Student: The target is a thioesterase domain-containing protein from Hyphomicrobiales: MAERSMNEVTRTVEMNVPFRDVDMNGQVFLGSYISYAESVLATFWSSRPQLEDEPLYIASKLTCILHRPLHYDERVVFTASVDKIGVRSVGFIIAADIGDERSAEVEIILQARSREDRSPVPLPEDTRDWLYGFVD

The starting nanobody, numbered sequentially along its chain, is: QVQLQESGGGLVQPGGSLRLSCAASGSSLEIDLMGWYRQVPGKERELVATISSNNMKSFADSARGRFTISRGNAKNTVYLQMNNLKPEDTAVYYCWSRINDPTRTRTWGQGTQVTVSS

Structure prediction before any mutation:
């Protein structure tokens, strides 16, 4: 496997914390961490070709661990990794770092569902193979 | 349905700059991610840069430090500023967008040619 692939470059997303995300205490709103993590996942999936038979991915669990708050105008780098790959689910960890300091981690579990009736379905083999490239 | 219109491609000397733009229009909507891919003939498309609706950005290593991506004041317009262009940047550049829905359907533009040669 190549030491580096194009998919690895979509694992990292950067931003400066905007004023609109900061609460009255000077800290990023708790709900904003979820929005950031969703955007990181959007970027992560963007490198995968759209498959006609790809299932829907529905979040079933979110866990946010905060080590230090984010403040206005800090430059934050988010990194996505795959934590677990189940038969019908995949867990992601999105880490937020300021320089070398870890600020937060967001864990998201997605469940694969049929497009037709929303029933649980296995991850497609190609999708599983692709996801294994990002397991830490 | 979303329609994407690219502009700004062309011929440039090595070390030069180009600014690509992409405007999204049509019925819809909640576009949550836009960005650029490029394709050299005979190779797969490769991601260049992305920008989310909340202004979070990513870059391929080949673009990092030389390219910037931004949103325009107009809704659903993005720009790719490409600086210090090299011959290996020669490709067809495709704008793409993603609608915020469970299928995460992507839409592609027609592409604009960028050629870097002396």
């Amino acid at each position: 496997m190549a030491e580096r692939s194009m998919n690895e470059v979509t694992r990292t997303v950067e931003m400066n914390v905007p004023f609109r995300d900061v609460d009255m205490n000077g800290q990023v709103f708790l709900g904003s961490y979820i929005s950031y993590a969703e955007s990181v996942l959007a970027t992560f999936w963007s490198s995968r070709p759209q498959l006609e038979d790809e299932p829907l991915y529905i979040a079933s669990k979110l866990t946010c661990i905060l080590h230090r708050p984010l403040h206005y105008d800090e430059r934050v780098v988010f990194t996505a990794s795959v934590d677990k790959i189940g038969v019908r689910s995949v867990g992601f960890i999105i880490a937020a770092d300021i320089g070398d300091e870890r600020s937060a981690e967001v864990e998201i579990i997605l469940q694969a569902r049929s497009r037709e009736d929303r029933s649980p379905v296995p991850l497609p083999e190609d999708t599983r193979d692709w996801l294994y490239g990002f397991v830490d | 349905q979303v329609q994407l219109q690219e502009s700004g491609g062309g011929l440039v000397q090595p070390g030069g700059s180009l600014r690509l733009s992409c405007a999204a229009s049509g019925s819809s909507l909640e576009i949550d991610l836009m960005g650029w891919y490029r394709q050299v003939p005979g190779k797969e498309r490769e991601l260049v840069a992305t920008i989310s609706s909340n202004n979070m950005k990513s870059f391929a290593d080949s673009a990092r430090g030389r390219f910037t991506i931004s949103r325009g004041n107009a809704k659903n317009t993005v720009y790719l500023q490409m600086n210090n262009l090299k011959p290996e940047d020669t490709a067809v550049y495709y704008c793409w967008s993603r609608i915020n829905d469970p299928t995460r359907t992507r839409t592609w533009g027609q592409g604009t040619q960028v050629t870097v040669s002396s």

Tutor: All the structures and binding outcomes we discuss are computed rather than measured.

Student: The first variant combines L33N and M56I. The binder's Leu33, in CDR1, rests on target Ala42, while Met56, in CDR2, nestles among target Val13, Met15, Tyr36 and Phe78. How does the pair change predicted binding?

Tutor: It erodes it severely, and the nanobody cannot be placed reliably. Polar asparagine and branched isoleucine may both fit these nonpolar contacts poorly, but their effects cannot be separated.

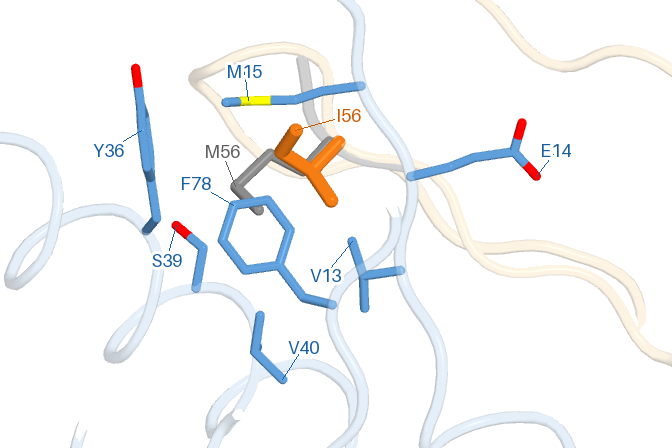
M56I overlaid on the earlier pose near target Val13, Met15, Tyr36 and Phe78, with the old side chain gray, the new one orange and target residues blue. Here and below, any dashes link polar atoms that lie close in one sampled model; the text follows the consensus of the predictions, so the two can differ.

Student: The binder's Lys57, in CDR2, makes a backbone-to-backbone hydrogen bond with target Glu14. Does K57R reduce predicted affinity?

Tutor: No, it leaves it about as is. Arginine keeps that bond, which presumably depends little on the side chain. The starting design remains the running best.

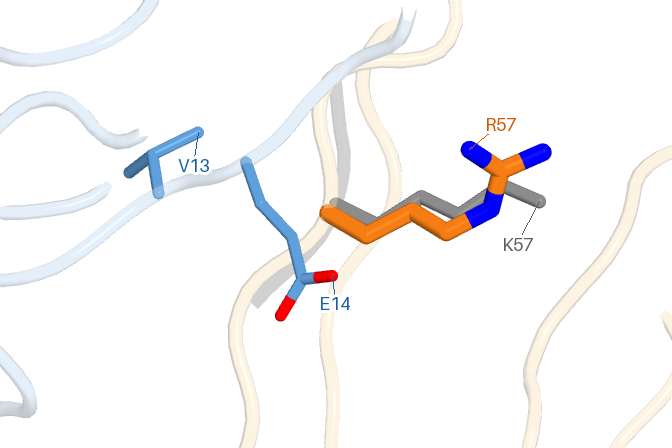
K57R beside target Val13 and Glu14.

Student: Also in CDR2, Ser52 grazes target Ser39, and Asn54 hydrogen-bonds to target Ser35 and Ser39. Is a variant with S52R and N54D expected to bind worse?

Tutor: Yes, far worse, with no trustworthy pose. Arginine's bulk or aspartate's charge may be hard to accommodate against this helix; either could be responsible.

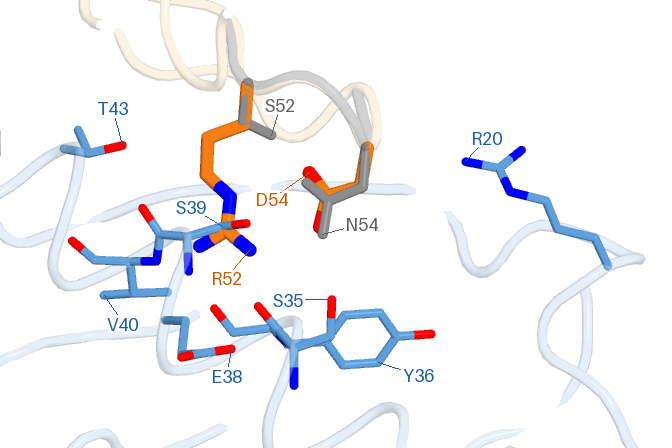
S52R and N54D overlaid on the earlier pose near target Ser35, Tyr36, Glu38 and Ser39.

Student: The binder's Leu33 touches target Ala42, and Thr105, in CDR3, brushes target Gln50. Can you tell me whether L33M with T105R improves or worsens predicted binding?

Tutor: It worsens it. Met33 reaches target Ala42 and Thr43, and Arg105 still only brushes Gln50, but the binder's Asn54 loses its hydrogen bond to target Ser39. That loss may contribute, though it cannot be traced to either substitution.

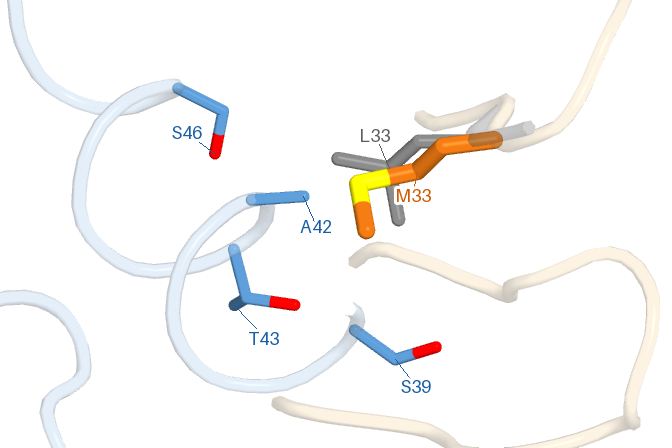
L33M near target Ser39, Ala42, Thr43 and Ser46.

Student: Ser58, in CDR2, lies against target Val13. Explain briefly what S58R does to modelled binding.

Tutor: It boosts it, giving a new running best. Arg58 lies along target Val9, Thr10 and Thr43, and hydrogen-bonds to the backbones of both threonines and to Ser46 and Ser47. Its long stem and polar tip seem to bridge two helices as serine cannot. Elsewhere, the binder's Met56 adds contacts with target Ser39 and Val40, and Pro102 gains a backbone hydrogen bond to target Arg115, while the binder's Arg106 loses its bond to the target's Ser46 backbone.

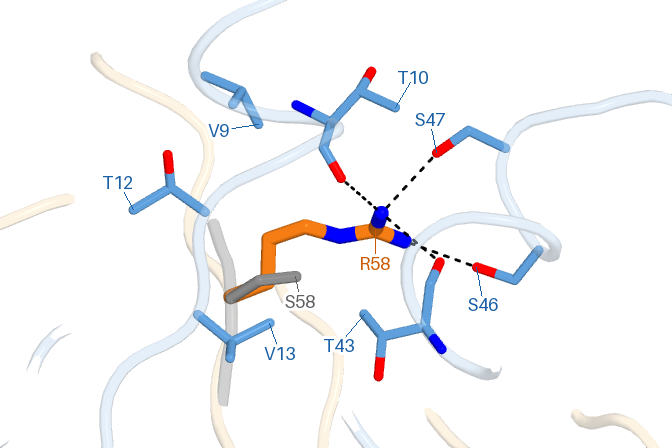
S58R among target Val9, Thr10, Thr43, Ser46 and Ser47.

Student: Carrying Arg58 forward, consider Trp96, at the base of CDR3, which presses against target Ser46. Does W96I lower predicted affinity?

Tutor: Yes, sharply. Ile96 makes no lasting contact with the target. The binder's Pro102 loses its bond to target Arg115, although Arg106 regains its bond to target Ser46. The broad indole ring probably both reaches the helix and supports CDR3.

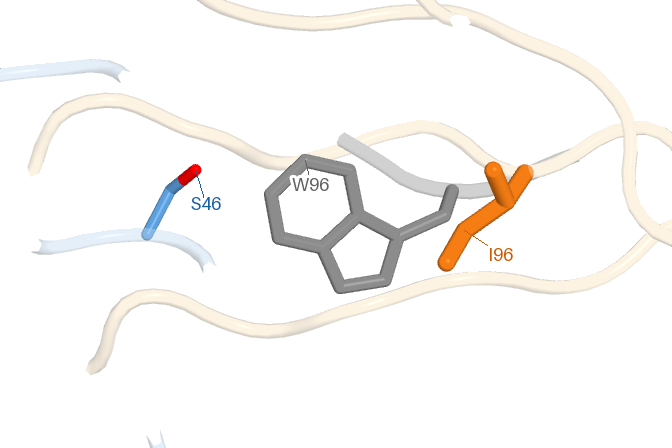
W96I beside target Ser46.

Student: Back to the binder's Ser52, at the edge of target Ser39. Is the S52T variant predicted to bind worse?

Tutor: No, about equally. Threonine skims target Ser39 and Thr43, so its extra methyl group seems to be tolerated without adding much. The running best keeps serine.

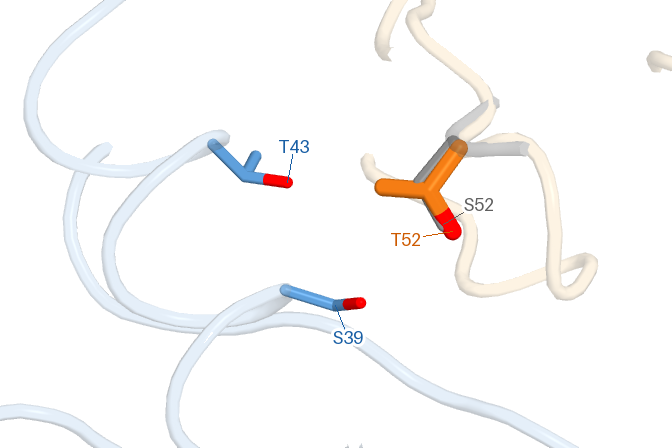
S52T near target Ser39 and Thr43.

Student: Arg104, in CDR3, makes only glancing contact with target Gln50 and Arg115. Does R104I improve or worsen computed binding?

Tutor: It worsens it greatly. Ile104 has no persistent target contact, but losing such light contacts does not explain so large a drop. Arginine might help shape the loop.

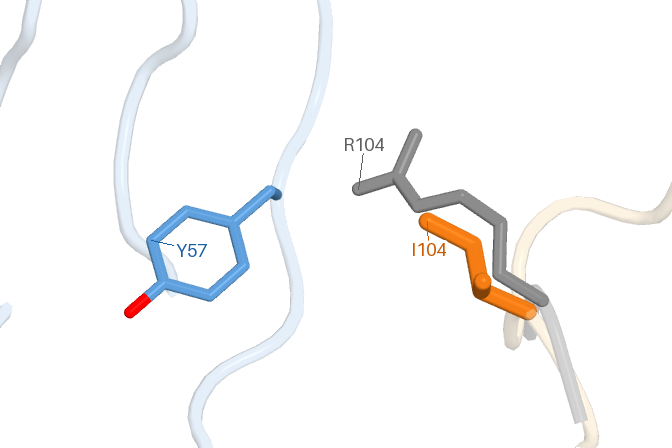
R104I near target Tyr57, with the old binder overlaid on the new pose.

Student: The binder's Met56 now sits among target Val13, Met15, Tyr36, Ser39, Val40 and Phe78. How does M56Y change predicted binding?

Tutor: It erodes it badly, leaving no dependable placement. This largely hydrophobic pocket probably suits a slender, flexible chain better than a rigid ring with a hydroxyl. That would also fit the earlier result with branched isoleucine, although that variant had a second substitution.

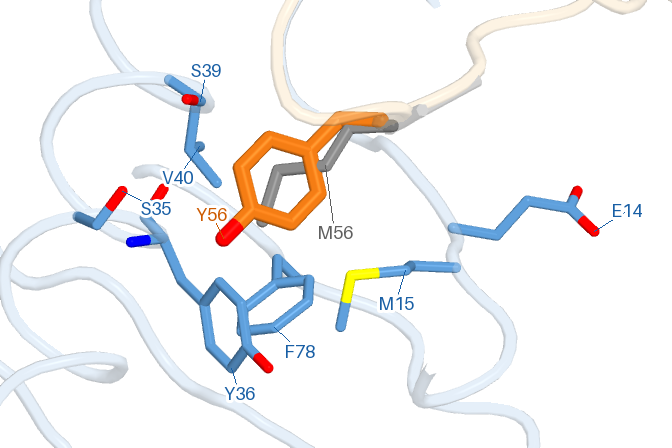
M56Y overlaid on the earlier pose near target Met15, Tyr36, Val40 and Phe78.

Student: The binder's Arg58 lies along target Val9, Thr10 and Thr43, with hydrogen bonds extending to Ser46 and Ser47. Does R58W reduce expected affinity?

Tutor: Yes, it reduces it. Tryptophan touches target Thr10 and Thr43 but makes none of those hydrogen bonds, and the pose shifts. The binder's Leu33, Tyr37 and Leu47 gain contacts, but its framework Arg64 loses a salt bridge to target Glu14, and its Arg98 and Pro102 lose hydrogen bonds. Bulk alone apparently cannot replace arginine's combination of reach and hydrogen-bond donors.

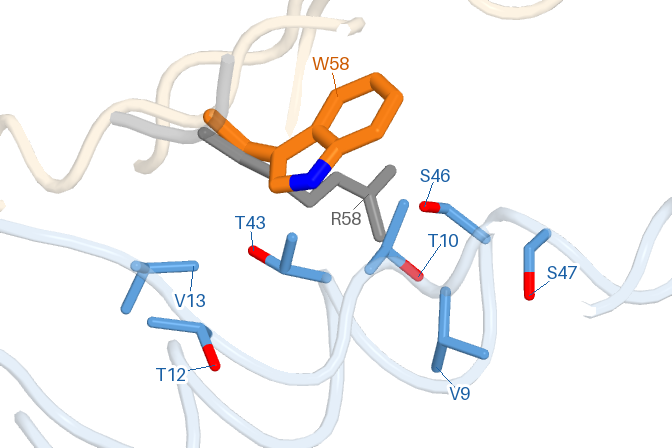
R58W among target Thr10, Thr43, Ser46 and Ser47.

Student: In CDR3, Pro102 has its backbone bond to target Arg115, while Arg106 bonds to the target's Arg48 backbone and leans on Pro49 and Gln50. Is a variant with P102Y and R106T predicted to bind worse?

Tutor: Yes, worse. Tyr102 meets target Leu56 but lacks the backbone bond, and Thr106 has no stable target contact. The binder's Arg98 gains contact with target Ser46, which seemingly does not compensate. Either substitution could account for the decline.

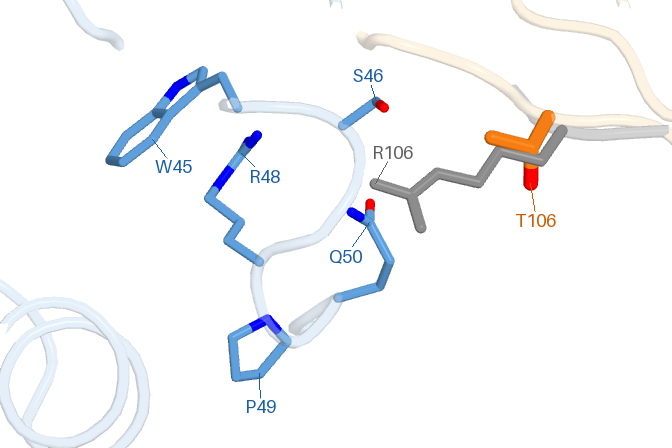
R106T near target Ser46, Arg48, Pro49 and Gln50.

Student: In the running best, Leu33 rests on target Thr43, and Phe59, in CDR2, is lightly in touch with target Val9 and Glu14. Does L33I with F59Y help or hurt predicted binding?

Tutor: Neither; it looks neutral. Ile33 covers target Ala42 and Thr43, and Tyr59 settles against target Glu14. These conservative substitutions probably preserve much the same fit, and neither is carried forward.

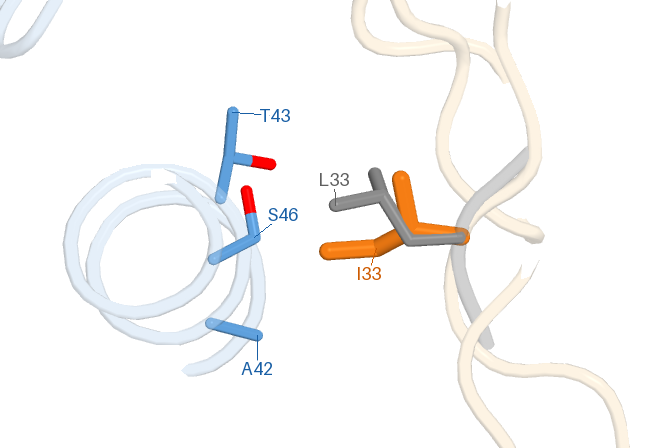
L33I near target Ala42, Thr43 and Ser46.

Student: Arg98, in CDR3, hydrogen-bonds to the backbone of target Ala42. What does R98F do to modelled binding?

Tutor: It boosts it, and this becomes the running best. Phe98 gives up the hydrogen bond and lies against target Ser46. The binder's Asn100 now meets target Ala42, and Pro102 meets target Leu56. A flat ring probably covers this uncharged helix face more favorably than a charged group does, and may let the loop settle closer.

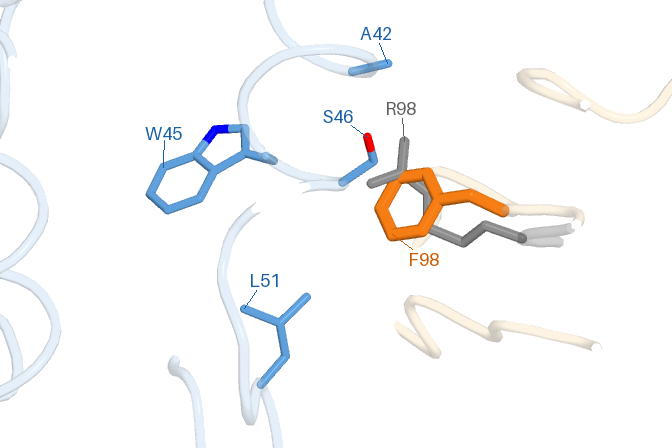
R98F near target Ala42, Trp45 and Ser46.

Student: With Phe98 in place, the binder's Arg106 hydrogen-bonds to the backbones of target Trp45, Ser46 and Arg48. Does R106M lower predicted affinity?

Tutor: No, it leaves it roughly unchanged, even though methionine only skims target Ser46 and Gln50. Those bonds may barely repay the cost of taking arginine out of water, so losing them need not explain the earlier decline with R106T. The running best keeps arginine.

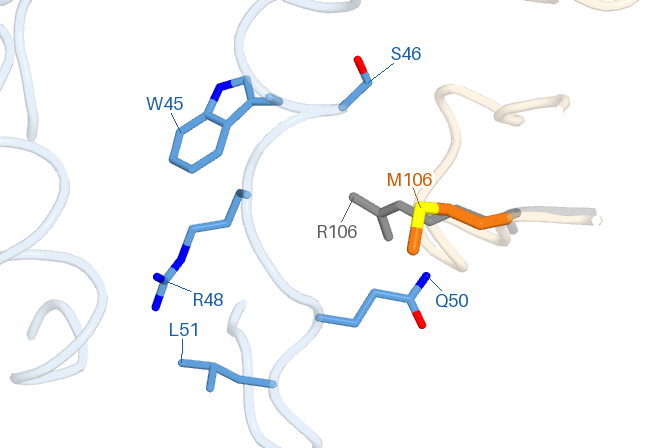
R106M near target Trp45, Ser46, Arg48 and Gln50.

Student: The binder's Asn54 hydrogen-bonds to target Ser39, while Pro102 touches target Leu56 and bonds through its backbone to Arg115. Is a variant with N54L and P102E expected to bind worse?

Tutor: No, better, so both are carried forward. Leu54 fits against target Ser35, Tyr36 and Ser39, and the binder's Ser52 now hydrogen-bonds to Ser39. Glu102 keeps proline's contacts and adds a salt bridge to target Arg118. Extra nonpolar contact and charge pairing are both plausible gains, but neither is tested alone.

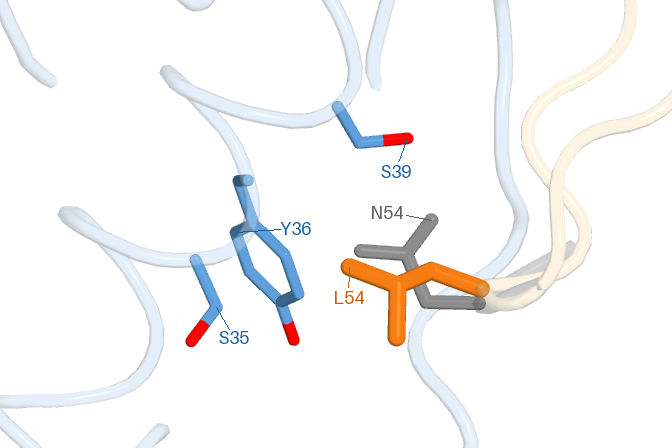
N54L beside target Ser35, Tyr36 and Ser39.

Student: Which design is best overall?

Tutor: That last variant, carrying N54L, S58R, R98F and P102E. It is predicted to bind far better than the starting design, with a confidently modelled interface: QVQLQESGGGLVQPGGSLRLSCAASGSSLEIDLMGWYRQVPGKERELVATISSLNMKRFADSARGRFTISRGNAKNTVYLQMNNLKPEDTAVYYCWSFINDETRTRTWGQGTQVTVSS

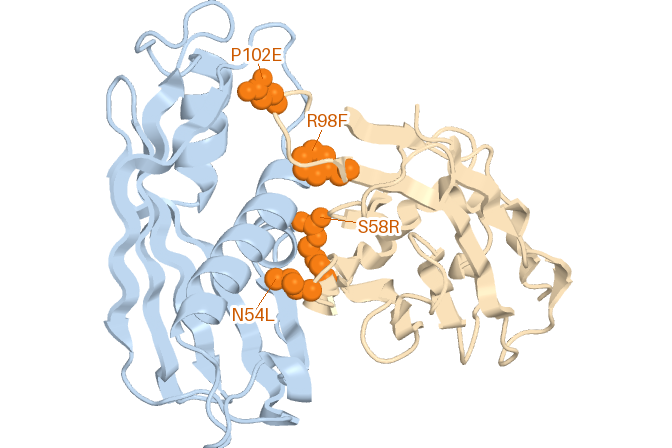
The final complex, with the target pale blue, the binder pale orange and side chains that differ from the start as orange spheres.

Student: So what does this target want from a binder?

Tutor: In CDR2, the predictions favor flexible Met56 in the hydrophobic pocket around target Val13, Met15, Tyr36 and Phe78, and Arg58 hydrogen-bonding between the target's helices. Alongside them, binder position 57 meets target Glu14 through its backbone, and framework Arg64 pairs with the same glutamate.

In CDR3, they favor aromatic Trp96 and Phe98 against target Ser46, and keeping Arg104, which lies against target Trp45 and Tyr57 in the final model. Nonpolar Leu54 near target Tyr36 and acidic Glu102 near target Arg118 are favored as a pair. Binder positions 33, 52, 57 and 59 accept the conservative substitutions tried, and 106 accepts methionine.

The predictions argue against tyrosine at binder position 56, tryptophan at 58, and isoleucine at 96 or 104. They also disfavor L33N with M56I, S52R with N54D, L33M with T105R, and P102Y with R106T, though only as combinations.